User: The target is a DUF1579 domain-containing protein from Bacteroidota.

Target sequence: MALPKLGTAQINDENIRLEVLHKNVIGKEFVFGKWNDKGGTETHLMYLGSVKTEKGKTYKIMNSVWVWGLSCRATSRILIFNGKNQYLGNYGLTTDAQLPTELNNGILIFRNLDPECDKKLVSKINFKKGLPQEFFRECNNKFGDSFIFDGEN

Starting minibinder: MFSEEEIEKIIKLAMELLGENPDDVKSYIPTEDEEKGKVEIELTLKDGSQRLVDAAKEGDTVYISVLGSSGNPPKNMEVTLEELKKVV

Predicted complex (target, then binder):
Amino acid sequence: MALPKLGTAQINDENIRLEVLHKNVIGKEFVFGKWNDKGGTETHLMYLGSVKTEKGKTYKIMNSVWVWGLSCRATSRILIFNGKNQYLGNYGLTTDAQLPTELNNGILIFRNLDPECDKKLVSKINFKKGLPQEFFRECNNKFGDSFIFDGEN
Amino acid sequence: MFSEEEIEKIIKLAMELLGENPDDVKSYIPTEDEEKGKVEIELTLKDGSQRLVDAAKEGDTVYISVLGSSGNPPKNMEVTLEELKKVV
Repeated sequence: MALPKLGTAQINDENIRLEVLHKNVIGKEFVFGKWNDKGGTETHLMYLGSVKTEKGKTYKIMNSVWVWGLSCRATSRILIFNGKNQYLGNYGLTTDAQLPTELNNGILIFRNLDPECDKKLVSKINFKKGLPQEFFRECNNKFGDSFIFDGEN
Repeated sequence: MFSEEEIEKIIKLAMELLGENPDDVKSYIPTEDEEKGKVEIELTLKDGSQRLVDAAKEGDTVYISVLGSSGNPPKNMEVTLEELKKVV
């Protein structure tokens, strides 16, 4: 019946995300799994903190990177949870975009780390008014990454 | 190196692994590394969304990895070349 053989290196992202949220250590990178060239996936998670919006909703924000694929790809997501640690969705990245470096007083901060970006540009995205449906991180001269919220319905 | 027929069969298997319909694929762009026997395939679906597929040959085995929608982790499978030929 099932001739194809499924890969064995799958990780339960819900469990590891909850583990990181429960540890509640801002800015600490946790690594789960190990990449390999036969389908192993390595997942990096970093909790950035929480924001309470002006309307009283709490959002918790986490960086996620999968190191995956047979050519060792990196794919990044900004994960959003509510105050009860329930996953709400993510800002989808279609490329290996740089993730935010910190959350400060409800402001998500992007510092340009790539040598091809203008290191003096800092993108600041205000989450105090709620989850933005989309935003742009500038790398240089109006080039950068678009972030679009993809909610779990 | 993968033939166009093999690439289309890999795409079908990848979509099925995601639990999605291969007929939803509008277009795809393969990038091959012949020296390493690997191909990276960017899929564009009819709704405009994307899926990312990697495949590699090693001996008689084809390894396939696919990253699906939203916050779901990558999924992986392997098939033999003989099994790949049987994909309709």

Reply: All structures and binding effects here are predictions, and none of these binders has been made or tested.

User: What does p.Pro73Asp do to the binder?

Reply: Pro73 sits in a loop, against the target's Asp13 and Trp66. Predicted binding is weaker with the substitution, so the starting design remains the parent. Aspartate keeps only the Asp13 contact, probably giving up useful ring packing while bringing two negative charges together.

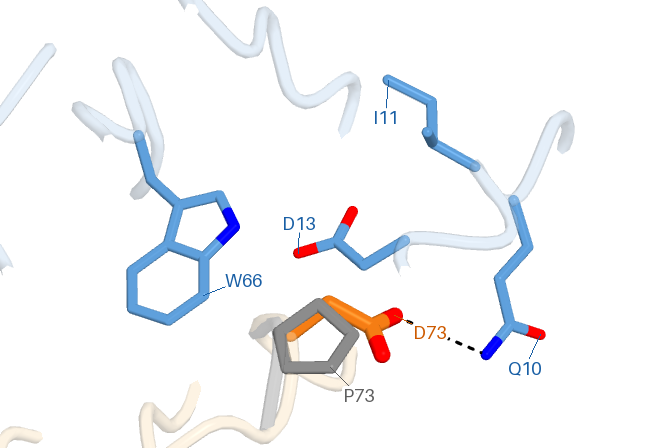
The p.Pro73Asp site is shown with the old side chain gray, the new one orange, and target residues, including Asp13 and Trp66, blue. These views use one predicted model apiece and draw its polar contacts as dashes; the text goes by what most predictions agree on, which may be fewer bonds.

User: What about p.Asn76Pro?

Reply: Asn76, in strand 5, touches target Gly39 and hydrogen-bonds to its backbone. This mutant ranks far worse. Proline still touches Gly39 but cannot donate the bond, and the binder shifts, gaining loop contacts while losing some from strands 3 and 4. The missing bond or proline's backbone constraint could be responsible.

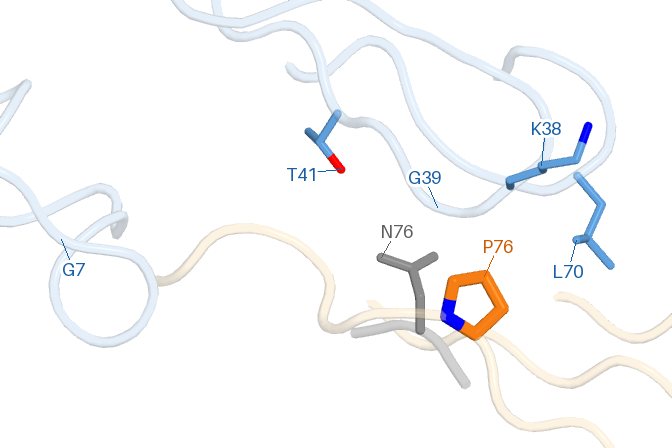
The p.Asn76Pro site appears with target Lys38, Gly39 and Thr41.

User: And p.Leu67Gln with p.Pro74Tyr?

Reply: Leu67 in strand 4 and Pro74 in the loop both lie against target Trp66 and Trp68, also reaching Thr75 and Thr41, respectively. The modelled interface deteriorates sharply, leaving no reliable placement for the binder. A polar amide and a bulky ring may both suit the tryptophan patch poorly, but their effects cannot be separated.

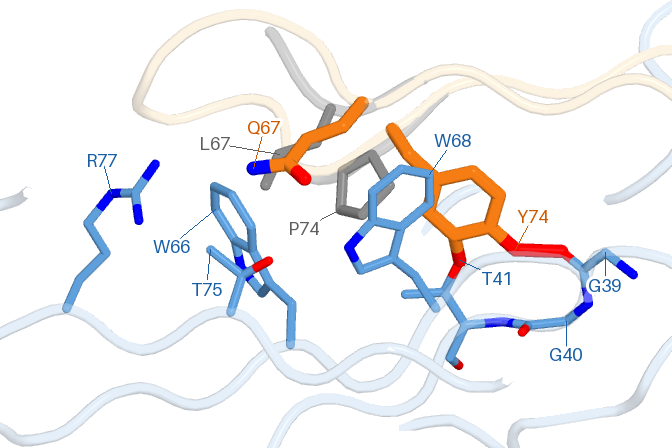
Substitutions p.Leu67Gln and p.Pro74Tyr are drawn with target Thr41, Trp66, Trp68 and Thr75.

User: How do p.Ile64Val and p.Glu78Asp fare together?

Reply: Ile64 in strand 4 grazes target Leu70, while Glu78 in strand 5 rests on target Lys5, their backbones hydrogen-bonded. The pair is predicted to be neutral and is not kept. Valine remains peripheral, and aspartate only brushes Lys5, suggesting that the backbone bond is dispensable.

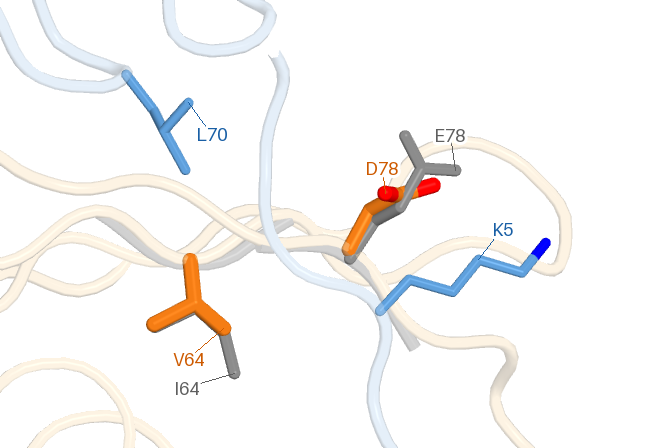
Target Leu70 and Lys5 accompany p.Ile64Val and p.Glu78Asp.

User: What happens with p.Lys38Tyr and p.Ala55Ser?

Reply: The binder's Lys38, in strand 2, contacts target Leu70 and hydrogen-bonds to its backbone; Ala55 in strand 3 hardly reaches that leucine. Predicted binding is stronger, and this mutant becomes the parent. Tyr38 lies against target Leu70 and Ser71, and binder Glu40 gains packing against Ser71 too. Ser55 stays marginal, so the broad aromatic ring is a plausible explanation, though neither substitution is assessed alone.

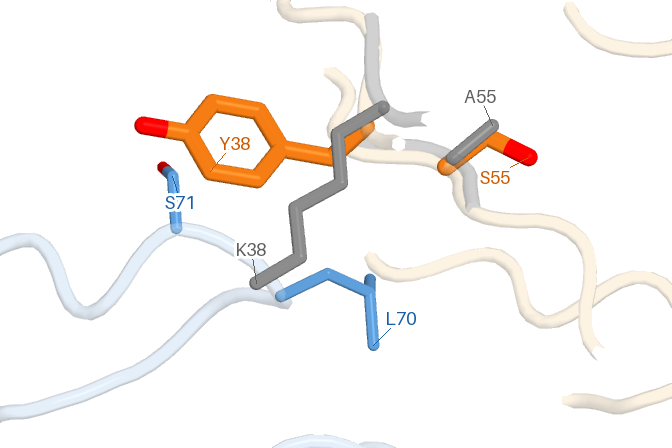
Substitutions p.Lys38Tyr and p.Ala55Ser are shown with target Leu70 and Ser71.

User: What about p.Tyr38Glu plus p.Pro73Leu?

Reply: Tyr38 covers target Leu70 and Ser71, and Pro73 meets target Asp13 and Trp66. The combination is expected to hurt greatly, and the binder's position becomes uncertain. Charge beside a leucine, a less rigid loop, or both could be the cause.

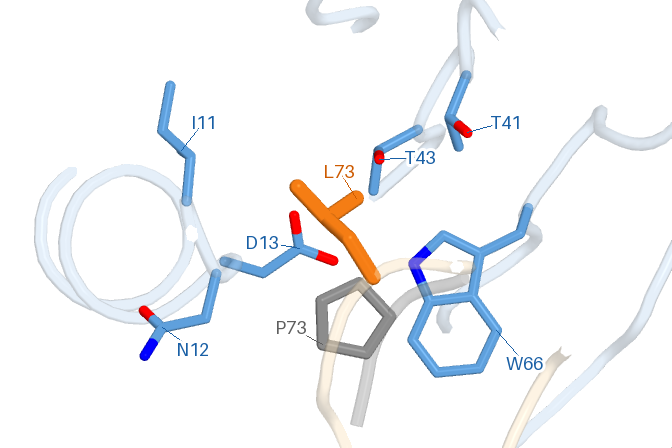
The p.Pro73Leu site is drawn with target Asn12, Asp13 and Trp66.

User: And p.Asp54Glu with p.Pro74Glu?

Reply: Asp54 in strand 3 touches target Gly69 and Leu70, hydrogen-bonds to Leu70 and Ser71, and forms a salt bridge with Arg73. Pro74 lies against target Thr41, Trp66 and Trp68. Predicted binding is far weaker, with no dependable bound arrangement. The longer acid at 54 may overshoot its partners, and charge at 74 may suit the aromatic surface badly, but neither can be singled out.

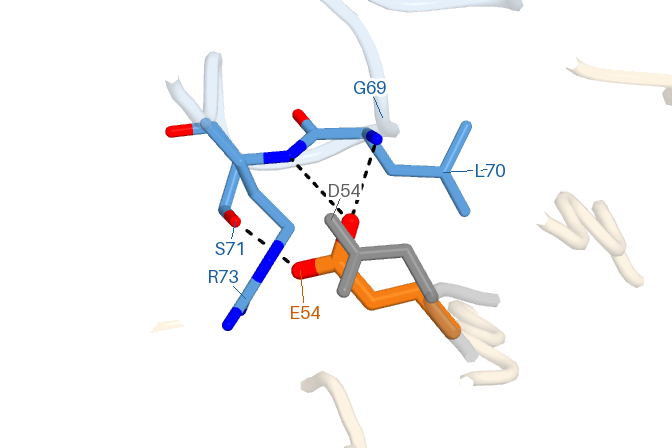
The p.Asp54Glu site appears with target Gly69, Leu70, Ser71 and Arg73.

User: What does p.Gly71Asp do?

Reply: Gly71, in the loop, hydrogen-bonds through its backbone to target Arg17. The mutant ranks about the same, so the parent stays. Aspartate meets target Tyr87 instead, and binder Ser70 gains a hydrogen bond to target Asp150, perhaps offsetting the lost one.

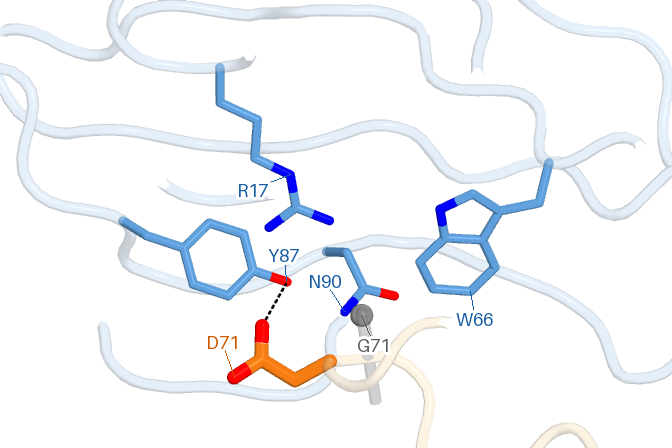
Target Arg17, Tyr87 and Asn90 are drawn around p.Gly71Asp.

User: How about p.Glu78Ile?

Reply: Glu78 has packing and a backbone hydrogen bond with target Lys5. The substitution is predicted to be deleterious. Isoleucine keeps the packing without the bond, but the neutral mutant carrying Asp78 lacks that bond too. A preference for an acidic or polar group near the lysine would fit both results.

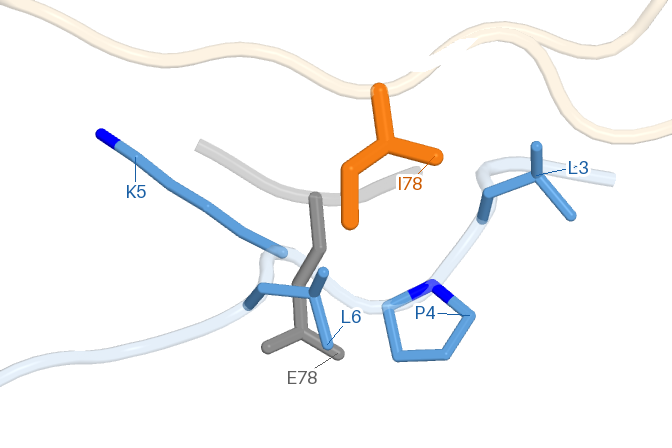
The p.Glu78Ile site is shown with target Pro4, Lys5 and Leu6.

User: And p.Asn72Leu with p.Met77Phe?

Reply: Loop residue Asn72 skims target Trp66, and Met77 in strand 5 just reaches target Lys5 and Gly7. The modelled interface deteriorates. Leu72 remains marginal, Phe77 finds no consistent contact, and binder Ser70 loses its backbone bond to target Arg77. Such faint direct contacts do not reveal which substitution matters.

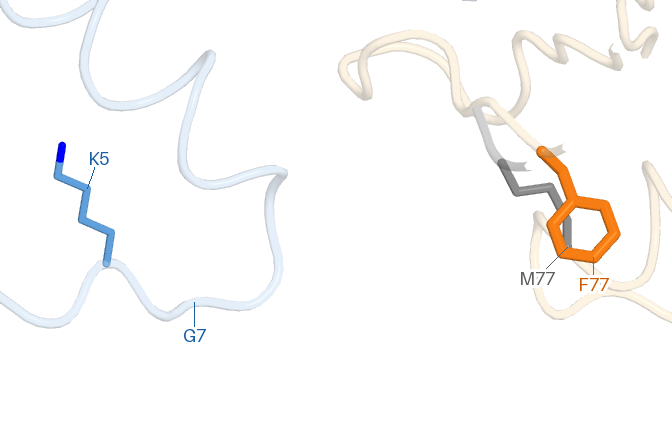
The p.Met77Phe site appears with target Lys5 and Gly7.

User: What happens with p.Leu67Ala?

Reply: Leu67 spans target Trp66, Trp68 and Thr75. With alanine, predicted binding is much weaker. Only the Trp68 contact survives, suggesting that this position needs enough hydrophobic bulk to bridge the patch.

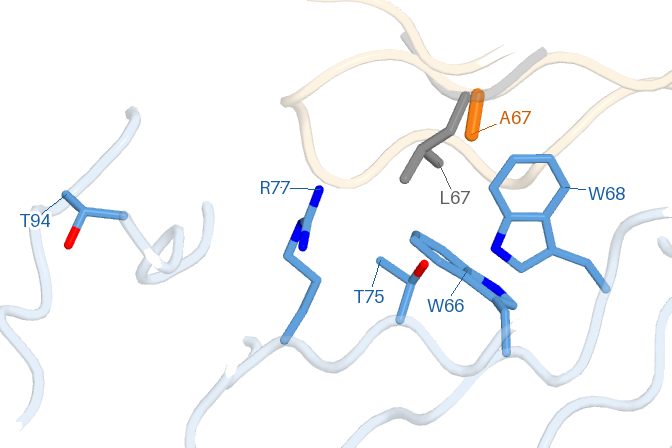
Target Trp66, Trp68 and Thr75 are shown around p.Leu67Ala.

User: What about p.Leu52Arg?

Reply: Leu52, in strand 3, rests against target Trp68 and Arg73. The mutant ranks worse. Arginine keeps both contacts and forms a salt bridge with target Asp96, while binder Glu42 gains one with Arg73. However, the new positive charge sits close to Arg73, and binder Ser70 loses its bond to target Arg77. These costs apparently outweigh the added salt bridges.

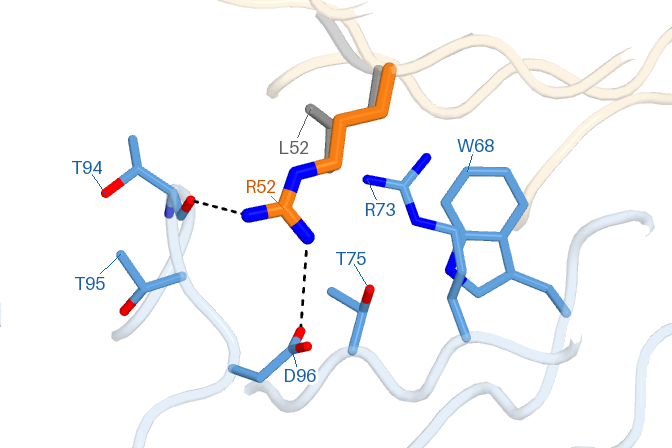
The p.Leu52Arg site is drawn with target Trp68, Arg73 and Asp96.

User: And p.Ser70Gly?

Reply: Loop residue Ser70 hydrogen-bonds to target Asn90 and, through its backbone, to Arg77. The substitution is expected to help and joins the parent. Glycine gives up Asn90 but holds Arg77. Binder Gly68 and Asn76 gain backbone bonds to target Arg77 and Gln10, respectively, and Pro73 reaches target Asn12. Glycine's conformational freedom probably lets the loop settle more closely.

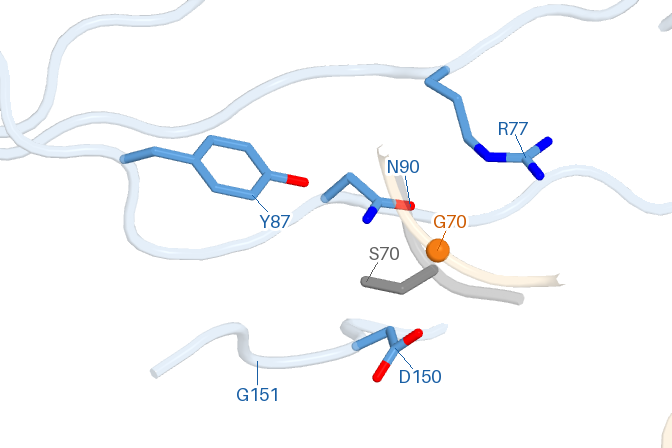
The p.Ser70Gly site appears with target Arg77, Asn90 and Asp150.

User: What does p.Gly70Lys do?

Reply: Gly70 holds target Arg77 through its backbone. Lysine is predicted to be strongly deleterious. It forms a salt bridge with target Asp150, but its Arg77 bond disappears, as do the binder's contacts with target Asn12 and Gln10. The loop's fit seems to matter more than an extra charge pair.

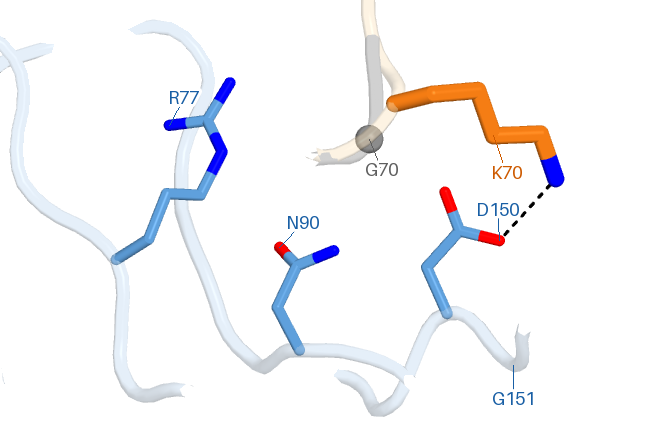
Target Arg77, Asn90 and Asp150 accompany p.Gly70Lys.

User: How does p.Gly68Leu fare?

Reply: Gly68, in the same loop, also bonds through its backbone to target Arg77. Predicted binding is weaker. Leucine merely grazes Arg77, and the contacts with target Asn12 and Gln10 vanish, possibly because a side chain here restricts the loop's shape.

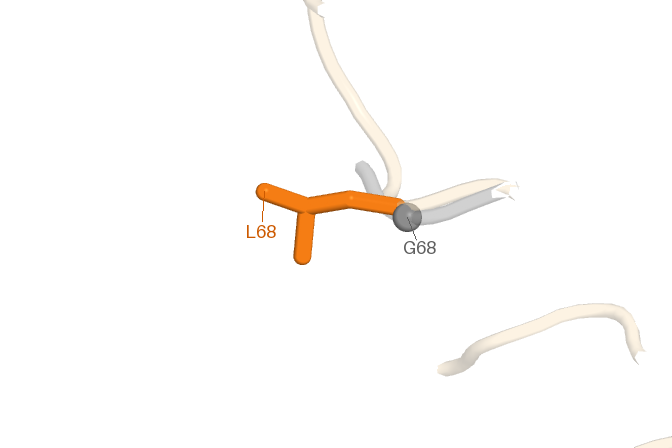
The p.Gly68Leu site is shown with no target residue near enough to draw.

User: And p.Gly70Glu?

Reply: Gly70 supplies a backbone bond to target Arg77. This mutant ranks worse. Glutamate places its negative charge near target Asp150, both loop bonds to Arg77 go, and the target's Asn12 and Gln10 contacts are lost. Repulsion may contribute, but serine and lysine also trail glycine, pointing to size or backbone freedom.

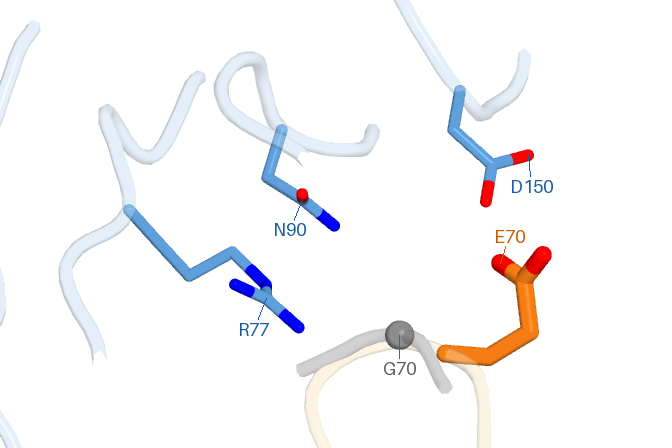
The p.Gly70Glu site is drawn with target Arg77, Asn90 and Asp150.

User: What about p.Asn72Leu alone?

Reply: Asn72 only brushes target Trp66. Predicted binding is essentially unchanged, and the parent stays. Leucine gains contact with target Asn12, while binder Asn76 and Met77 lose target Gln10 and Pro4, respectively, perhaps an even trade. This hints that p.Met77Phe is the liability in the earlier pair, although the parents differ.

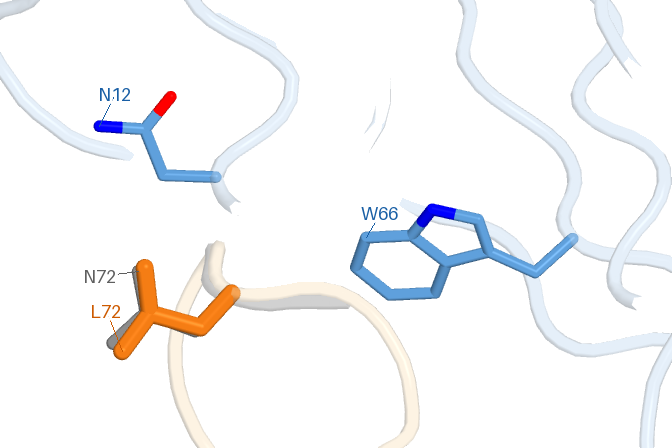
The p.Asn72Leu site appears with target Asn12 and Trp66.

User: What happens with p.Ser65Pro?

Reply: Ser65, in strand 4, touches target Trp68. The modelled interface improves, making this mutant the parent. Proline nestles against target Gly39, Trp68, Gly69 and Leu70, and binder Asn76 switches its hydrogen bond from the backbone of target Gly39 to that of Lys38. Binder Ala56 loses its Leu70 contact, and Gly68 its bond to target Arg77. Proline often disrupts strands, but here its broader nonpolar packing seems to outweigh the costs.

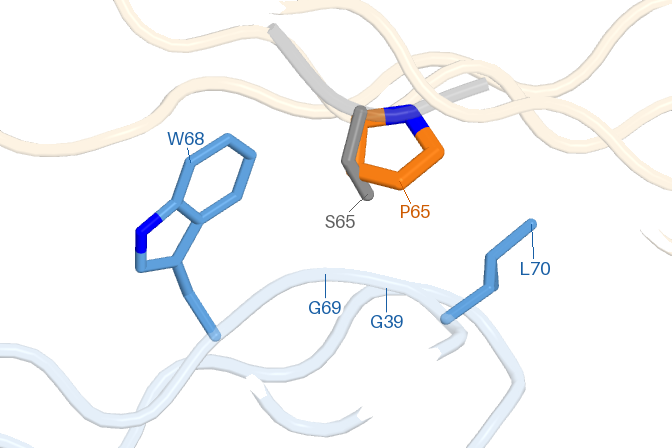
Target Gly39, Trp68, Gly69 and Leu70 are shown around p.Ser65Pro.

User: Which design ranks best overall?

Reply: The one carrying p.Lys38Tyr, p.Ala55Ser, p.Ser65Pro and p.Ser70Gly. It ranks far better than the start, and its interface is predicted with confidence.

Its sequence is: MFSEEEIEKIIKLAMELLGENPDDVKSYIPTEDEEKGYVEIELTLKDGSQRLVDSAKEGDTVYIPVLGSGGNPPKNMEVTLEELKKVV

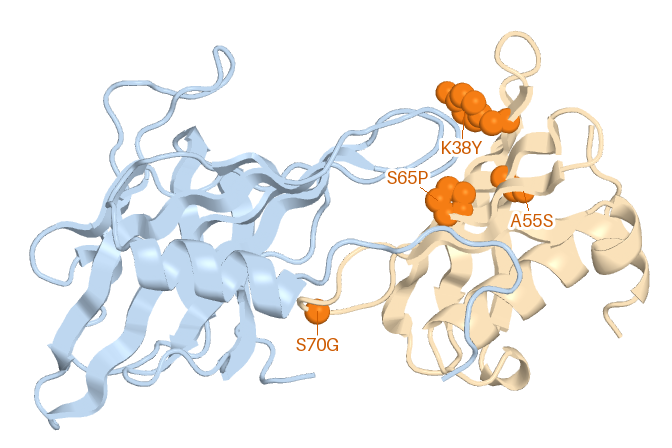
The whole complex shows the target in pale blue and the binder in pale orange, with side chains changed from the start as orange spheres.

User: What does this target want from a binder?

Reply: The predictions favor nonpolar cover over target Trp66 and Trp68, supplied by binder Leu52, Pro65, Leu67, Pro73 and Pro74, with leucine's bulk at 67 especially important. Around target Leu70, Ser71 and Arg73, they favor designs with an aromatic ring at binder position 38 and a short acid at 54, though the evidence for these, as for Pro74, comes from paired substitutions. They also favor a hydrogen-bond donor at binder position 76 and glycines at 68 and 70, near target Arg77. Binder positions 71 and 72 appear more tolerant.

They disfavor shrinking Leu67, adding side chains at 68 or 70, and placing arginine at 52, aspartate at 73, proline at 76 or isoleucine at 78. A new salt bridge is not expected to help when it comes at the cost of the loop's backbone bonds.